Tuning an antibody against proline iminopeptidase

How does an antibody grip a surface where charged side chains, exposed backbone and small hydrophobic patches lie side by side? Every polar group it covers gives up water and needs a partner in return. That is the problem posed by this site on proline iminopeptidase from Pseudomonadota.

The target sequence, possibly a single domain, is: MADRDPLTFGIAQRHLDALRQVFARHATIDQVLIFGSRARGTARPGSDIDLAVVAPQMTDAEFSTLWNEIDALPILFKIDLLHWDRITNPALKDNALRDGRPLGSPAPLQTKTTEHS

The starting antibody Fv is: VH: EVQLQQSGPELVKPGASVKVSCKASGYTFTDSSMYWVKQNHGESLEWIAYILPVLSEIFYNQKFQGKATVTLDKSSSTAFMHLNSLTSEDSAVYYCARGYNGNIFWGQGTLVTVSA VL: QAVVTQESALTTSPGETVTLTCRSSTGAVATIYAVNWVQEKPDHLFSGLIGVANKRNPGVPARFSGSLTGDKAVLTITGAQTEDEAIYFCALRSKGIQVFGGGTKLTVL

Predicted structure:
Amino acid sequence: MADRDPLTFGIAQRHLDALRQVFARHATIDQVLIFGSRARGTARPGSDIDLAVVAPQMTDAEFSTLWNEIDALPILFKIDLLHWDRITNPALKDNALRDGRPLGSPAPLQTKTTEHS
Amino acid sequence: EVQLQQSGPELVKPGASVKVSCKASGYTFTDSSMYWVKQNHGESLEWIAYILPVLSEIFYNQKFQGKATVTLDKSSSTAFMHLNSLTSEDSAVYYCARGYNGNIFWGQGTLVTVSA
Amino acid sequence: QAVVTQESALTTSPGETVTLTCRSSTGAVATIYAVNWVQEKPDHLFSGLIGVANKRNPGVPARFSGSLTGDKAVLTITGAQTEDEAIYFCALRSKGIQVFGGGTKLTVL
Repeated sequence: MADRDPLTFGIAQRHLDALRQVFARHATIDQVLIFGSRARGTARPGSDIDLAVVAPQMTDAEFSTLWNEIDALPILFKIDLLHWDRITNPALKDNALRDGRPLGSPAPLQTKTTEHS
Repeated sequence: EVQLQQSGPELVKPGASVKVSCKASGYTFTDSSMYWVKQNHGESLEWIAYILPVLSEIFYNQKFQGKATVTLDKSSSTAFMHLNSLTSEDSAVYYCARGYNGNIFWGQGTLVTVSA
Repeated sequence: QAVVTQESALTTSPGETVTLTCRSSTGAVATIYAVNWVQEKPDHLFSGLIGVANKRNPGVPARFSGSLTGDKAVLTITGAQTEDEAIYFCALRSKGIQVFGGGTKLTVL
């Protein structure tokens, strides 16, 4: 039975924990964003889990490893995993940025501040 | 050609402020991470800030909170670091660096000298 | 916070193989950290050398290689040359936090 708590993006805590354990093994990940219908709050039962890793330092080989690890999880939903920094389609990248929400707390932050222009 | 071009050396008095720039060229500014690093007189390196331009997020080493302020101008692909309330302990070479695809690419450094 | 330890100085000769090590006080360097090696040449000239997954930076000669075992990152120079005389830093990074080792001064005589 899946949880519908907005803080979990319609994802059960056990699935969030499994995802976070996989991501924790990859030191090159700076942030994980969830986007699409789950981030917008319009997800239906069975909606895909759309994830993007912000990881400028992650190599293509490491991303392939991460992708396989996520794919191997016993999670019934389809998980679409993107490497943010390698998305070449500008519209897809802009949409994911606009919709994206942090999947969980980012790696330890010293202090977070907004950019001055 | 990937380049990080930093602003020139600064000679300033104690109590003053300085602003160091780092202009990136030869890559898409938002596809990389950036760093500011201090090389203390005599060799040691300290991380000052880590930057994710795509998210407009800046993460400071706690030691440098209140000392350093980083800003970005995405339109000119330039990062800036402002150092305030300078003392002789701030005399150092300051580097920006780019992180991409497992590698780090360094700017040429900016010498800051704080002298009475 | 991790303390990162490197040999303070090493001496080698042209043509020899030399290894530099980088260890974290928290152990498990191979599993917790993204590791970068950085070369400093005279007059504060820094260049990236070896990166994540032991990937050489573009233009770095093949004599430089990296490896990770347990609590150590290792930089190997196979057939050292006089121009390799430099200070070598490792940087360990996890989740946006970066810690530098103290640097190893390599002398090639």

All structures and binding effects here are computed, and none has been tested experimentally. Numbering runs sequentially along each chain. Antibody residues carry HC or LC, for heavy or light chain, and unprefixed residues belong to the target. Each candidate is made from the baseline, the best design so far.

We begin with HC Y50E + HC I104V. HC Tyr50, in CDR-H2, packs against Asp30 and hydrogen-bonds to it, while HC Ile104 grazes Gln57. One would expect this variant to bind far more weakly than the baseline. It has no reliable pose, but a carboxylate facing Asp30 is plausibly repulsive.

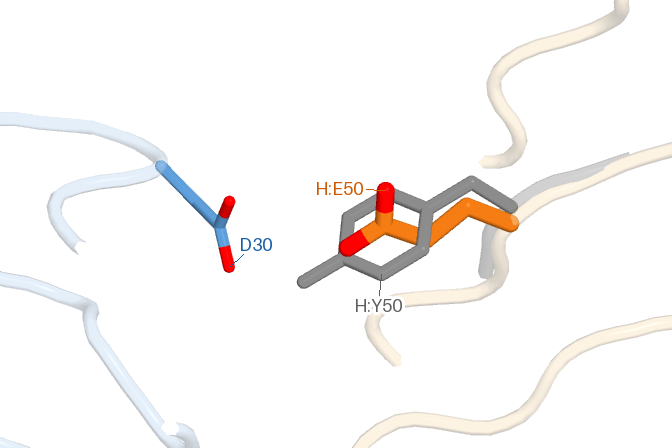
HC Y50E overlaid on the baseline pose near Asp30, with the old side chain gray, the new one orange and target residues blue. Each close-up shows one of several predicted models, with close polar atoms joined by dashes; the text goes by what most predictions agree on, which may be fewer bonds.

Next comes HC Y100W + LC V52N. HC Tyr100, in CDR-H3, rests on Arg86 and bonds through its backbone to Gln57; LC Val52, in CDR-L2, touches Thr28. The prediction places this pair above the baseline, and we carry it forward. The tryptophan keeps both contacts and adds Pro56 and Asp85, while the asparagine hydrogen-bonds to Thr59. Broader packing or the better polar match could be responsible.

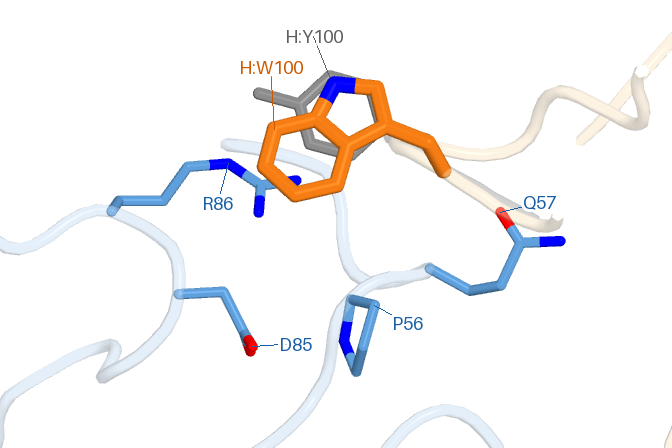
HC Y100W beside Pro56, Gln57, Asp85 and Arg86.

Consider HC E57D + LC S94N + LC Q98N. HC Glu57 forms a salt bridge with Lys112; the two CDR-L3 residues have no lasting contact. What this does to predicted binding is improve it, giving a new baseline. The shorter acid keeps the bridge, packs against Lys112 and bonds to Thr114, perhaps fitting more snugly. LC Asn94 meets Ala27, and LC Asn98 stays free.

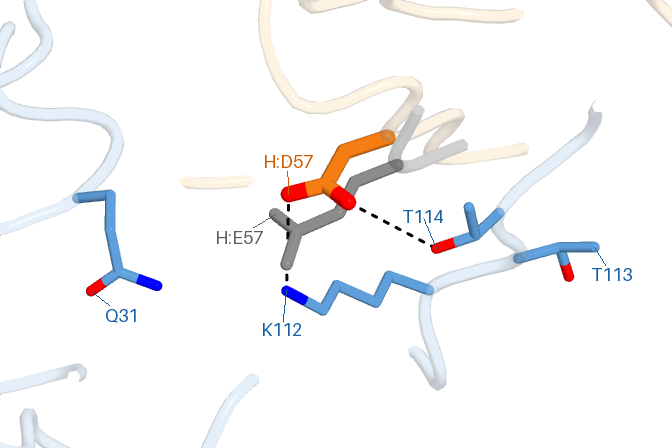
HC E57D with Gln31, Lys112, Thr113 and Thr114.

In HC D31S + HC L55M, the CDR-H1 aspartate being replaced pairs with Lys93, and the leucine lies against Gln31. If these mutations are made, binding is likely to be much poorer. Serine only brushes Pro56 and Asp85, methionine moves to Leu33, and LC Asn52 loses its bond to Glu62. The missing salt bridge is a reasonable suspect.

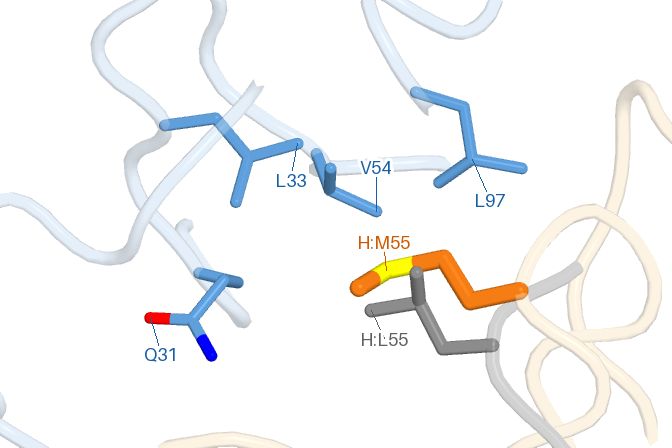
HC L55M among Gln31, Leu33, Val54 and Leu97.

Now take HC L55F + HC D57F + HC N101T. The first two positions contact Gln31 and the Lys112 region, while HC Asn101 bonds to the Pro56 backbone and to Arg86. We would expect much weaker binding. No dependable arrangement emerges; two added rings may crowd CDR-H2, and threonine may not reach Arg86.

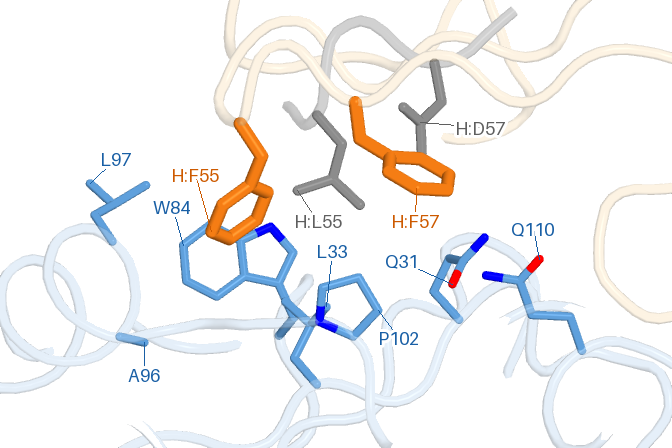
HC L55F and HC D57F near Gln31, Leu33, Trp84 and Gln110.

Another candidate is HC S32G + HC N103V + LC R93Y + LC G96N. HC Ser32 skims Pro56, HC Asn103 has a backbone bond to Gln57, LC Arg93 bridges to Asp30 and bonds to Ala27, and LC Gly96 makes no steady contact. Modeling puts it below the baseline. Tyrosine still bonds to Asp30 and glycine reaches Asp85, but valine disengages and HC Trp100 leaves Pro56. These mixed changes give no clear cause.

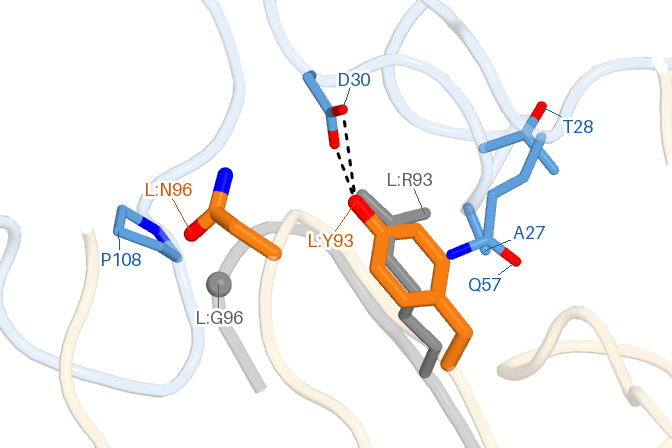
LC R93Y and LC G96N near Ala27, Asp30, Gln57 and Pro108.

HC D57E + LC N52V + LC N94S restores three starting residues. At present, HC Asp57 holds Lys112 and Thr114, LC Asn52 bonds to Thr59 and Glu62, and LC Asn94 touches Ala27. The computed effect is to reduce binding. Glutamate finds no steady partner, valine returns to Thr28, and serine hardly reaches Ala27. The lost polar contacts probably matter together.

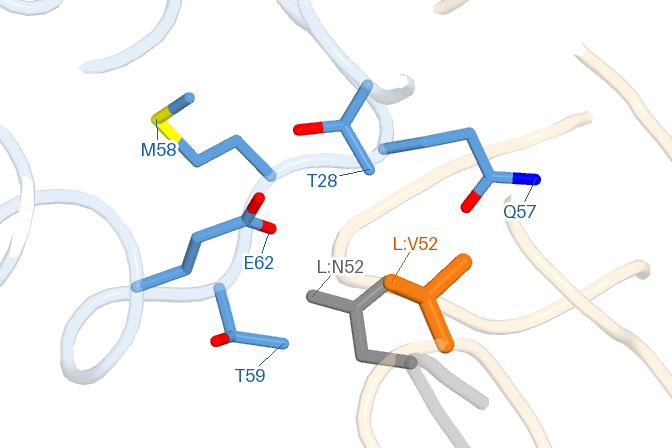
LC N52V with Thr28, Gln57, Thr59 and Glu62.

With HC D57S + HC G102E + LC R93I, we alter the partners of Lys112 and Asp30, plus a CDR-H3 glycine whose backbone bonds twice to Gln57. Binding is likely to be far poorer. The pose is uncertain, but glutamate may not fit where glycine sits, and isoleucine offers Asp30 no side-chain donor.

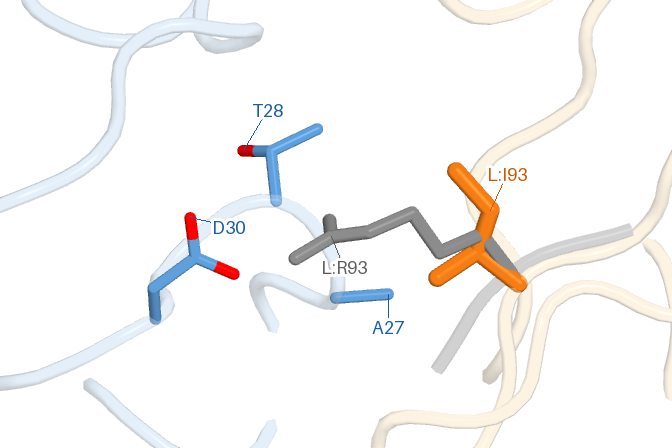
LC R93I overlaid on the baseline pose near Ala27, Thr28 and Asp30.

Then there is HC D31Q + HC D57T + HC G102L + LC Y33L. The original residues contact Lys93, Lys112, Gln57 and, faintly, Ala27, respectively. One would expect a much looser association, and no convincing complex forms in the model. Removing two salt bridges could contribute, as could crowding at the glycine position.

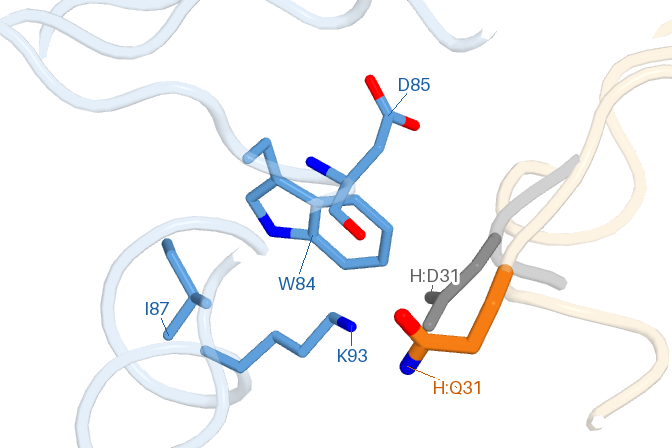
HC D31Q overlaid on the baseline pose near Trp84, Asp85 and Lys93.

We turn to HC N103H + LC N52D + LC N94V + LC K95E. The three asparagines contact Gln57, Thr59 with Glu62, and Ala27, respectively; the lysine bonds to the His26 backbone. The calculation ranks this below the baseline. Aspartate only packs against Thr59, and the others make glancing contact or none. Losing several hydrogen bonds may explain the decline.

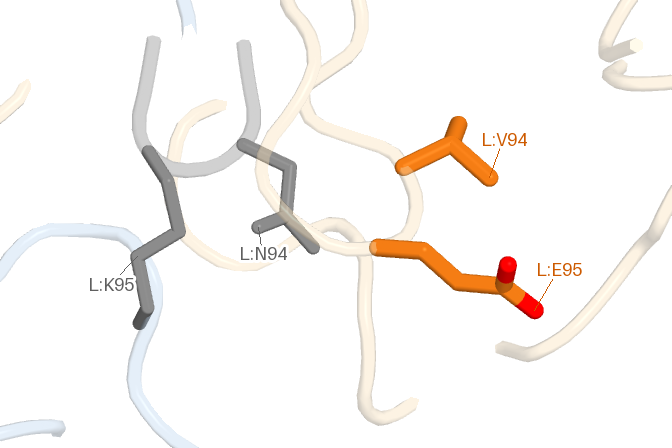
LC K95E and LC N94V, with the old binder overlaid on the new pose and no target residue near enough to draw.

Next is HC D57V + HC I58V + LC R93H + LC I97L. HC Asp57 and LC Arg93 hold their salt bridges, HC Ile58 pairs with the Thr113 backbone and touches Glu115, and LC Ile97 rests on Leu109. The predicted effect is better binding, so this becomes the baseline. HC Val57 packs against Gln110, HC Val58 pairs with Thr111, and HC Ser56 with Thr113. Histidine bonds to Asp30, and leucine retains Leu109. The target's tail appears to shift along CDR-H2, where valines, which suit extended backbone, may help outweigh both lost bridges.

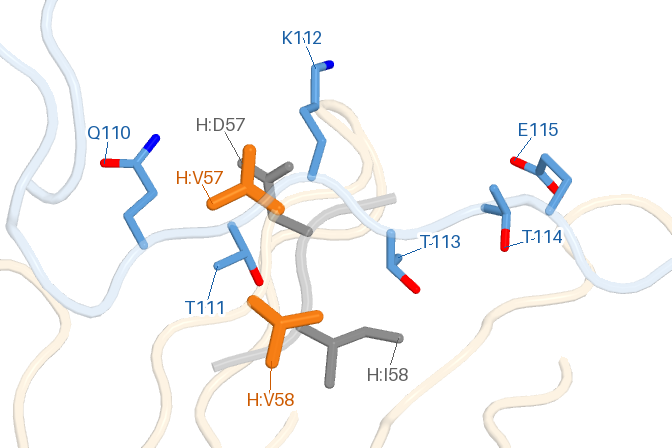
HC I58V and HC D57V alongside Gln110 through Glu115.

In HC T30S + LC N52D, the threonine has no regular partner, while the asparagine bonds to Thr59 and Glu62. With these mutations, binding is likely to be comparable, and the baseline stays. Serine remains unengaged. Aspartate sits near the like charge of Glu62 but keeps the Thr59 bond, which may suffice.

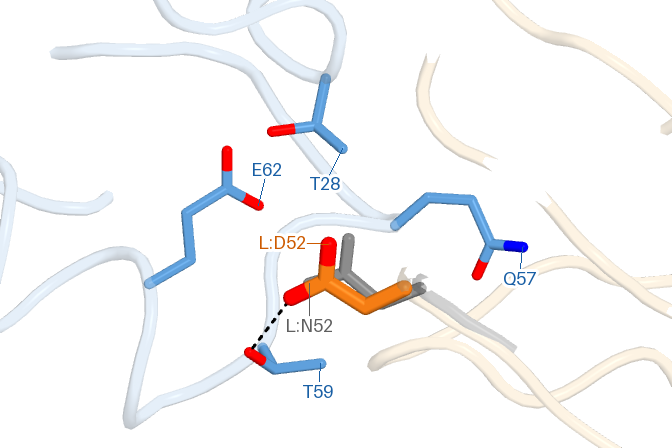
LC N52D near Thr28, Gln57, Thr59 and Glu62.

HC T30S + HC Y50L + LC N52D repeats that pair and also replaces the tyrosine that bonds to and covers Asp30. We would expect far weaker binding than the baseline's. Leucine scarcely reaches Asp30, and HC Trp100 and HC Gly102 lose backbone bonds to Gln57. Because the pair alone is neutral, this singles out HC Y50L: the tyrosine probably both satisfies Asp30 and helps seat the interface.

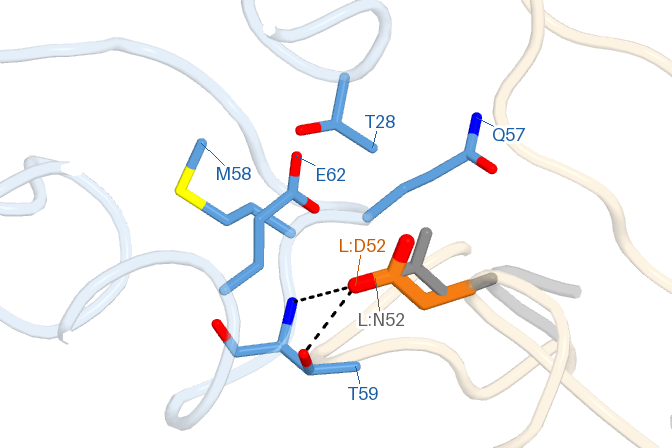
LC N52D with Thr28, Gln57, Met58, Thr59 and Glu62.

Consider HC D31A + HC Y35F + LC N94D. HC Asp31 pairs with Lys93, HC Tyr35 bonds to Gln57, and LC Asn94 now just grazes Ala27. The prediction falls far below the baseline, without a trustworthy pose. Removing a carboxylate and a hydroxyl plausibly deprives two target residues of partners.

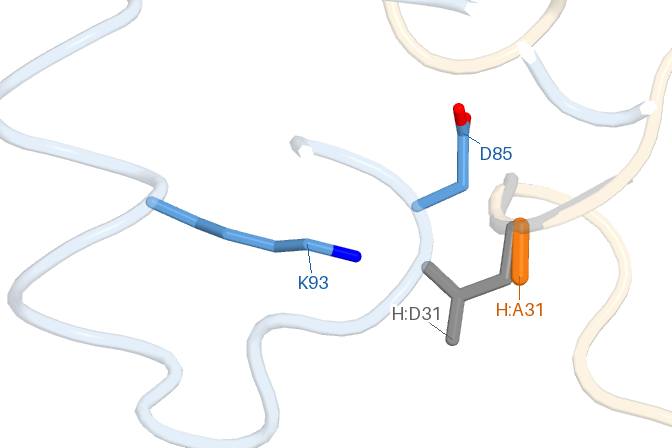
HC D31A overlaid on the baseline pose near Asp85 and Lys93.

HC S33M + HC I104L changes a serine lying against Pro56 and an isoleucine at the fringe of Gln57. What it does to modeled binding is sharply reduce it. No placement is credible; methionine may be too large here, though the leucine could also contribute.

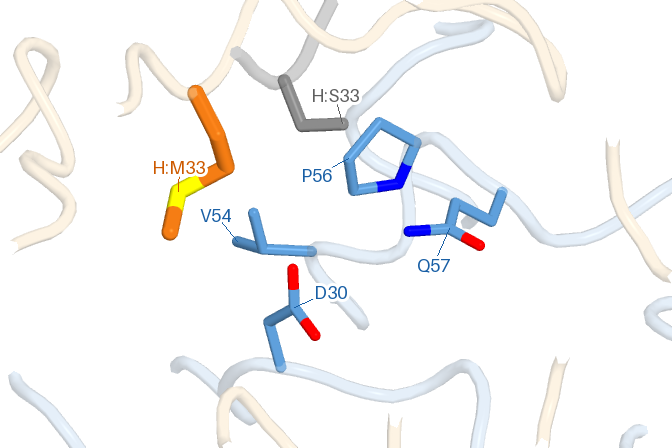
HC S33M among Asp30, Val54, Pro56 and Gln57.

Now take HC W100Y + LC I32S + LC N52D. The tryptophan contacts Gln57 and Arg86, the isoleucine skims Ala27, and the asparagine bonds to Thr59 and Glu62. Binding is likely to be about the same, leaving the baseline in place. Tyrosine and serine reproduce the old contacts, and aspartate keeps Thr59. Either aromatic ring apparently serves against Arg86.

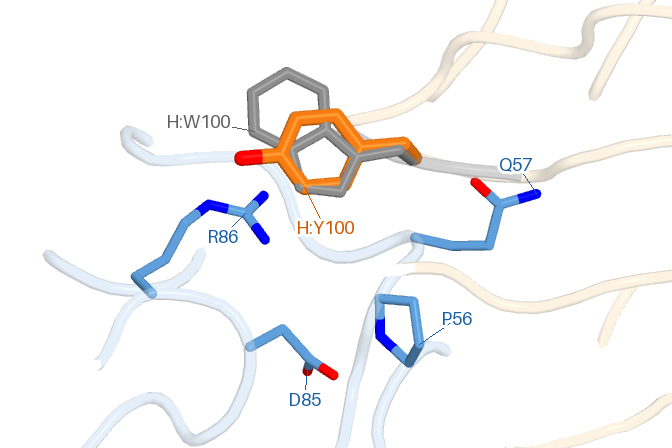
HC W100Y beside Pro56, Gln57, Asp85 and Arg86.

In HC Y35R + HC Y50F + HC F59V + LC N52R, we replace hydrogen-bond partners of Gln57, Asp30, Thr59 and Glu62, and a ring covering Ala107 and Gln110. One would expect much weaker binding. The model finds no reliable pose; lost hydroxyls, reduced packing and two long cations are all possible causes.

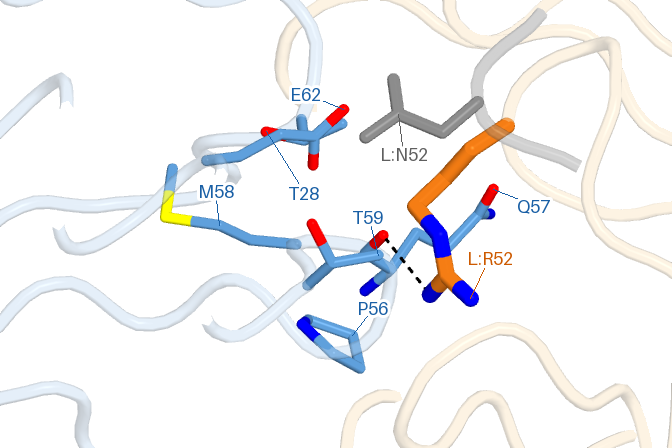
LC N52R near Thr28, Gln57, Thr59 and Glu62.

The best design is therefore the baseline established by HC D57V + HC I58V + LC R93H + LC I97L, which also inherits HC Y100W + LC V52N + LC S94N + LC Q98N. It is predicted to bind far better than the start, with moderate confidence in its interface.

Its sequence is: VH: EVQLQQSGPELVKPGASVKVSCKASGYTFTDSSMYWVKQNHGESLEWIAYILPVLSVVFYNQKFQGKATVTLDKSSSTAFMHLNSLTSEDSAVYYCARGWNGNIFWGQGTLVTVSA VL: QAVVTQESALTTSPGETVTLTCRSSTGAVATIYAVNWVQEKPDHLFSGLIGNANKRNPGVPARFSGSLTGDKAVLTITGAQTEDEAIYFCALHNKGLNVFGGGTKLTVL

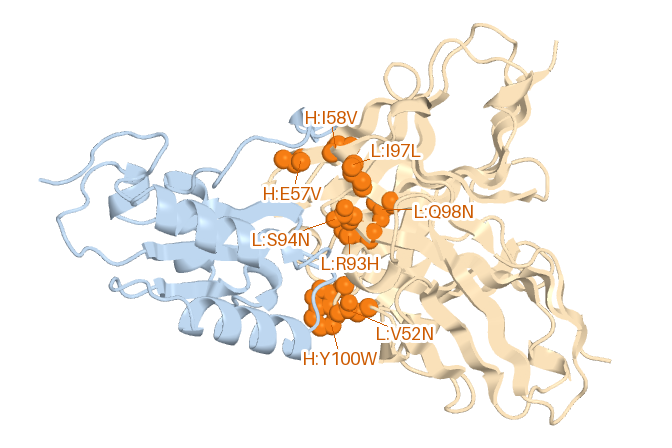
The whole complex, target pale blue and antibody pale orange, with side chains that differ from the start as orange spheres.

So what does this target want? The predictions most clearly favor tyrosine at HC 50 against Asp30, with a donor such as histidine at LC 93 alongside. They favor aspartate at HC 31 for Lys93, tyrosine at HC 35 for Gln57, and small HC Ser33 against Pro56. In CDR-H3, they favor an aromatic at HC 100 and asparagine at HC 101 for Arg86, followed by glycine close against Gln57. LC 52 suits asparagine or aspartate facing Thr59. Along the tail, valines at HC 57 and HC 58 accompany backbone pairing, with HC Phe59 and LC Leu97 supplying hydrophobic cover.

The models argue against stripping Asp30 or Lys93 of their partners, and against adding bulk at HC 33 or HC 102. Most of these preferences come from combined mutations, so they remain inferences to test one at a time.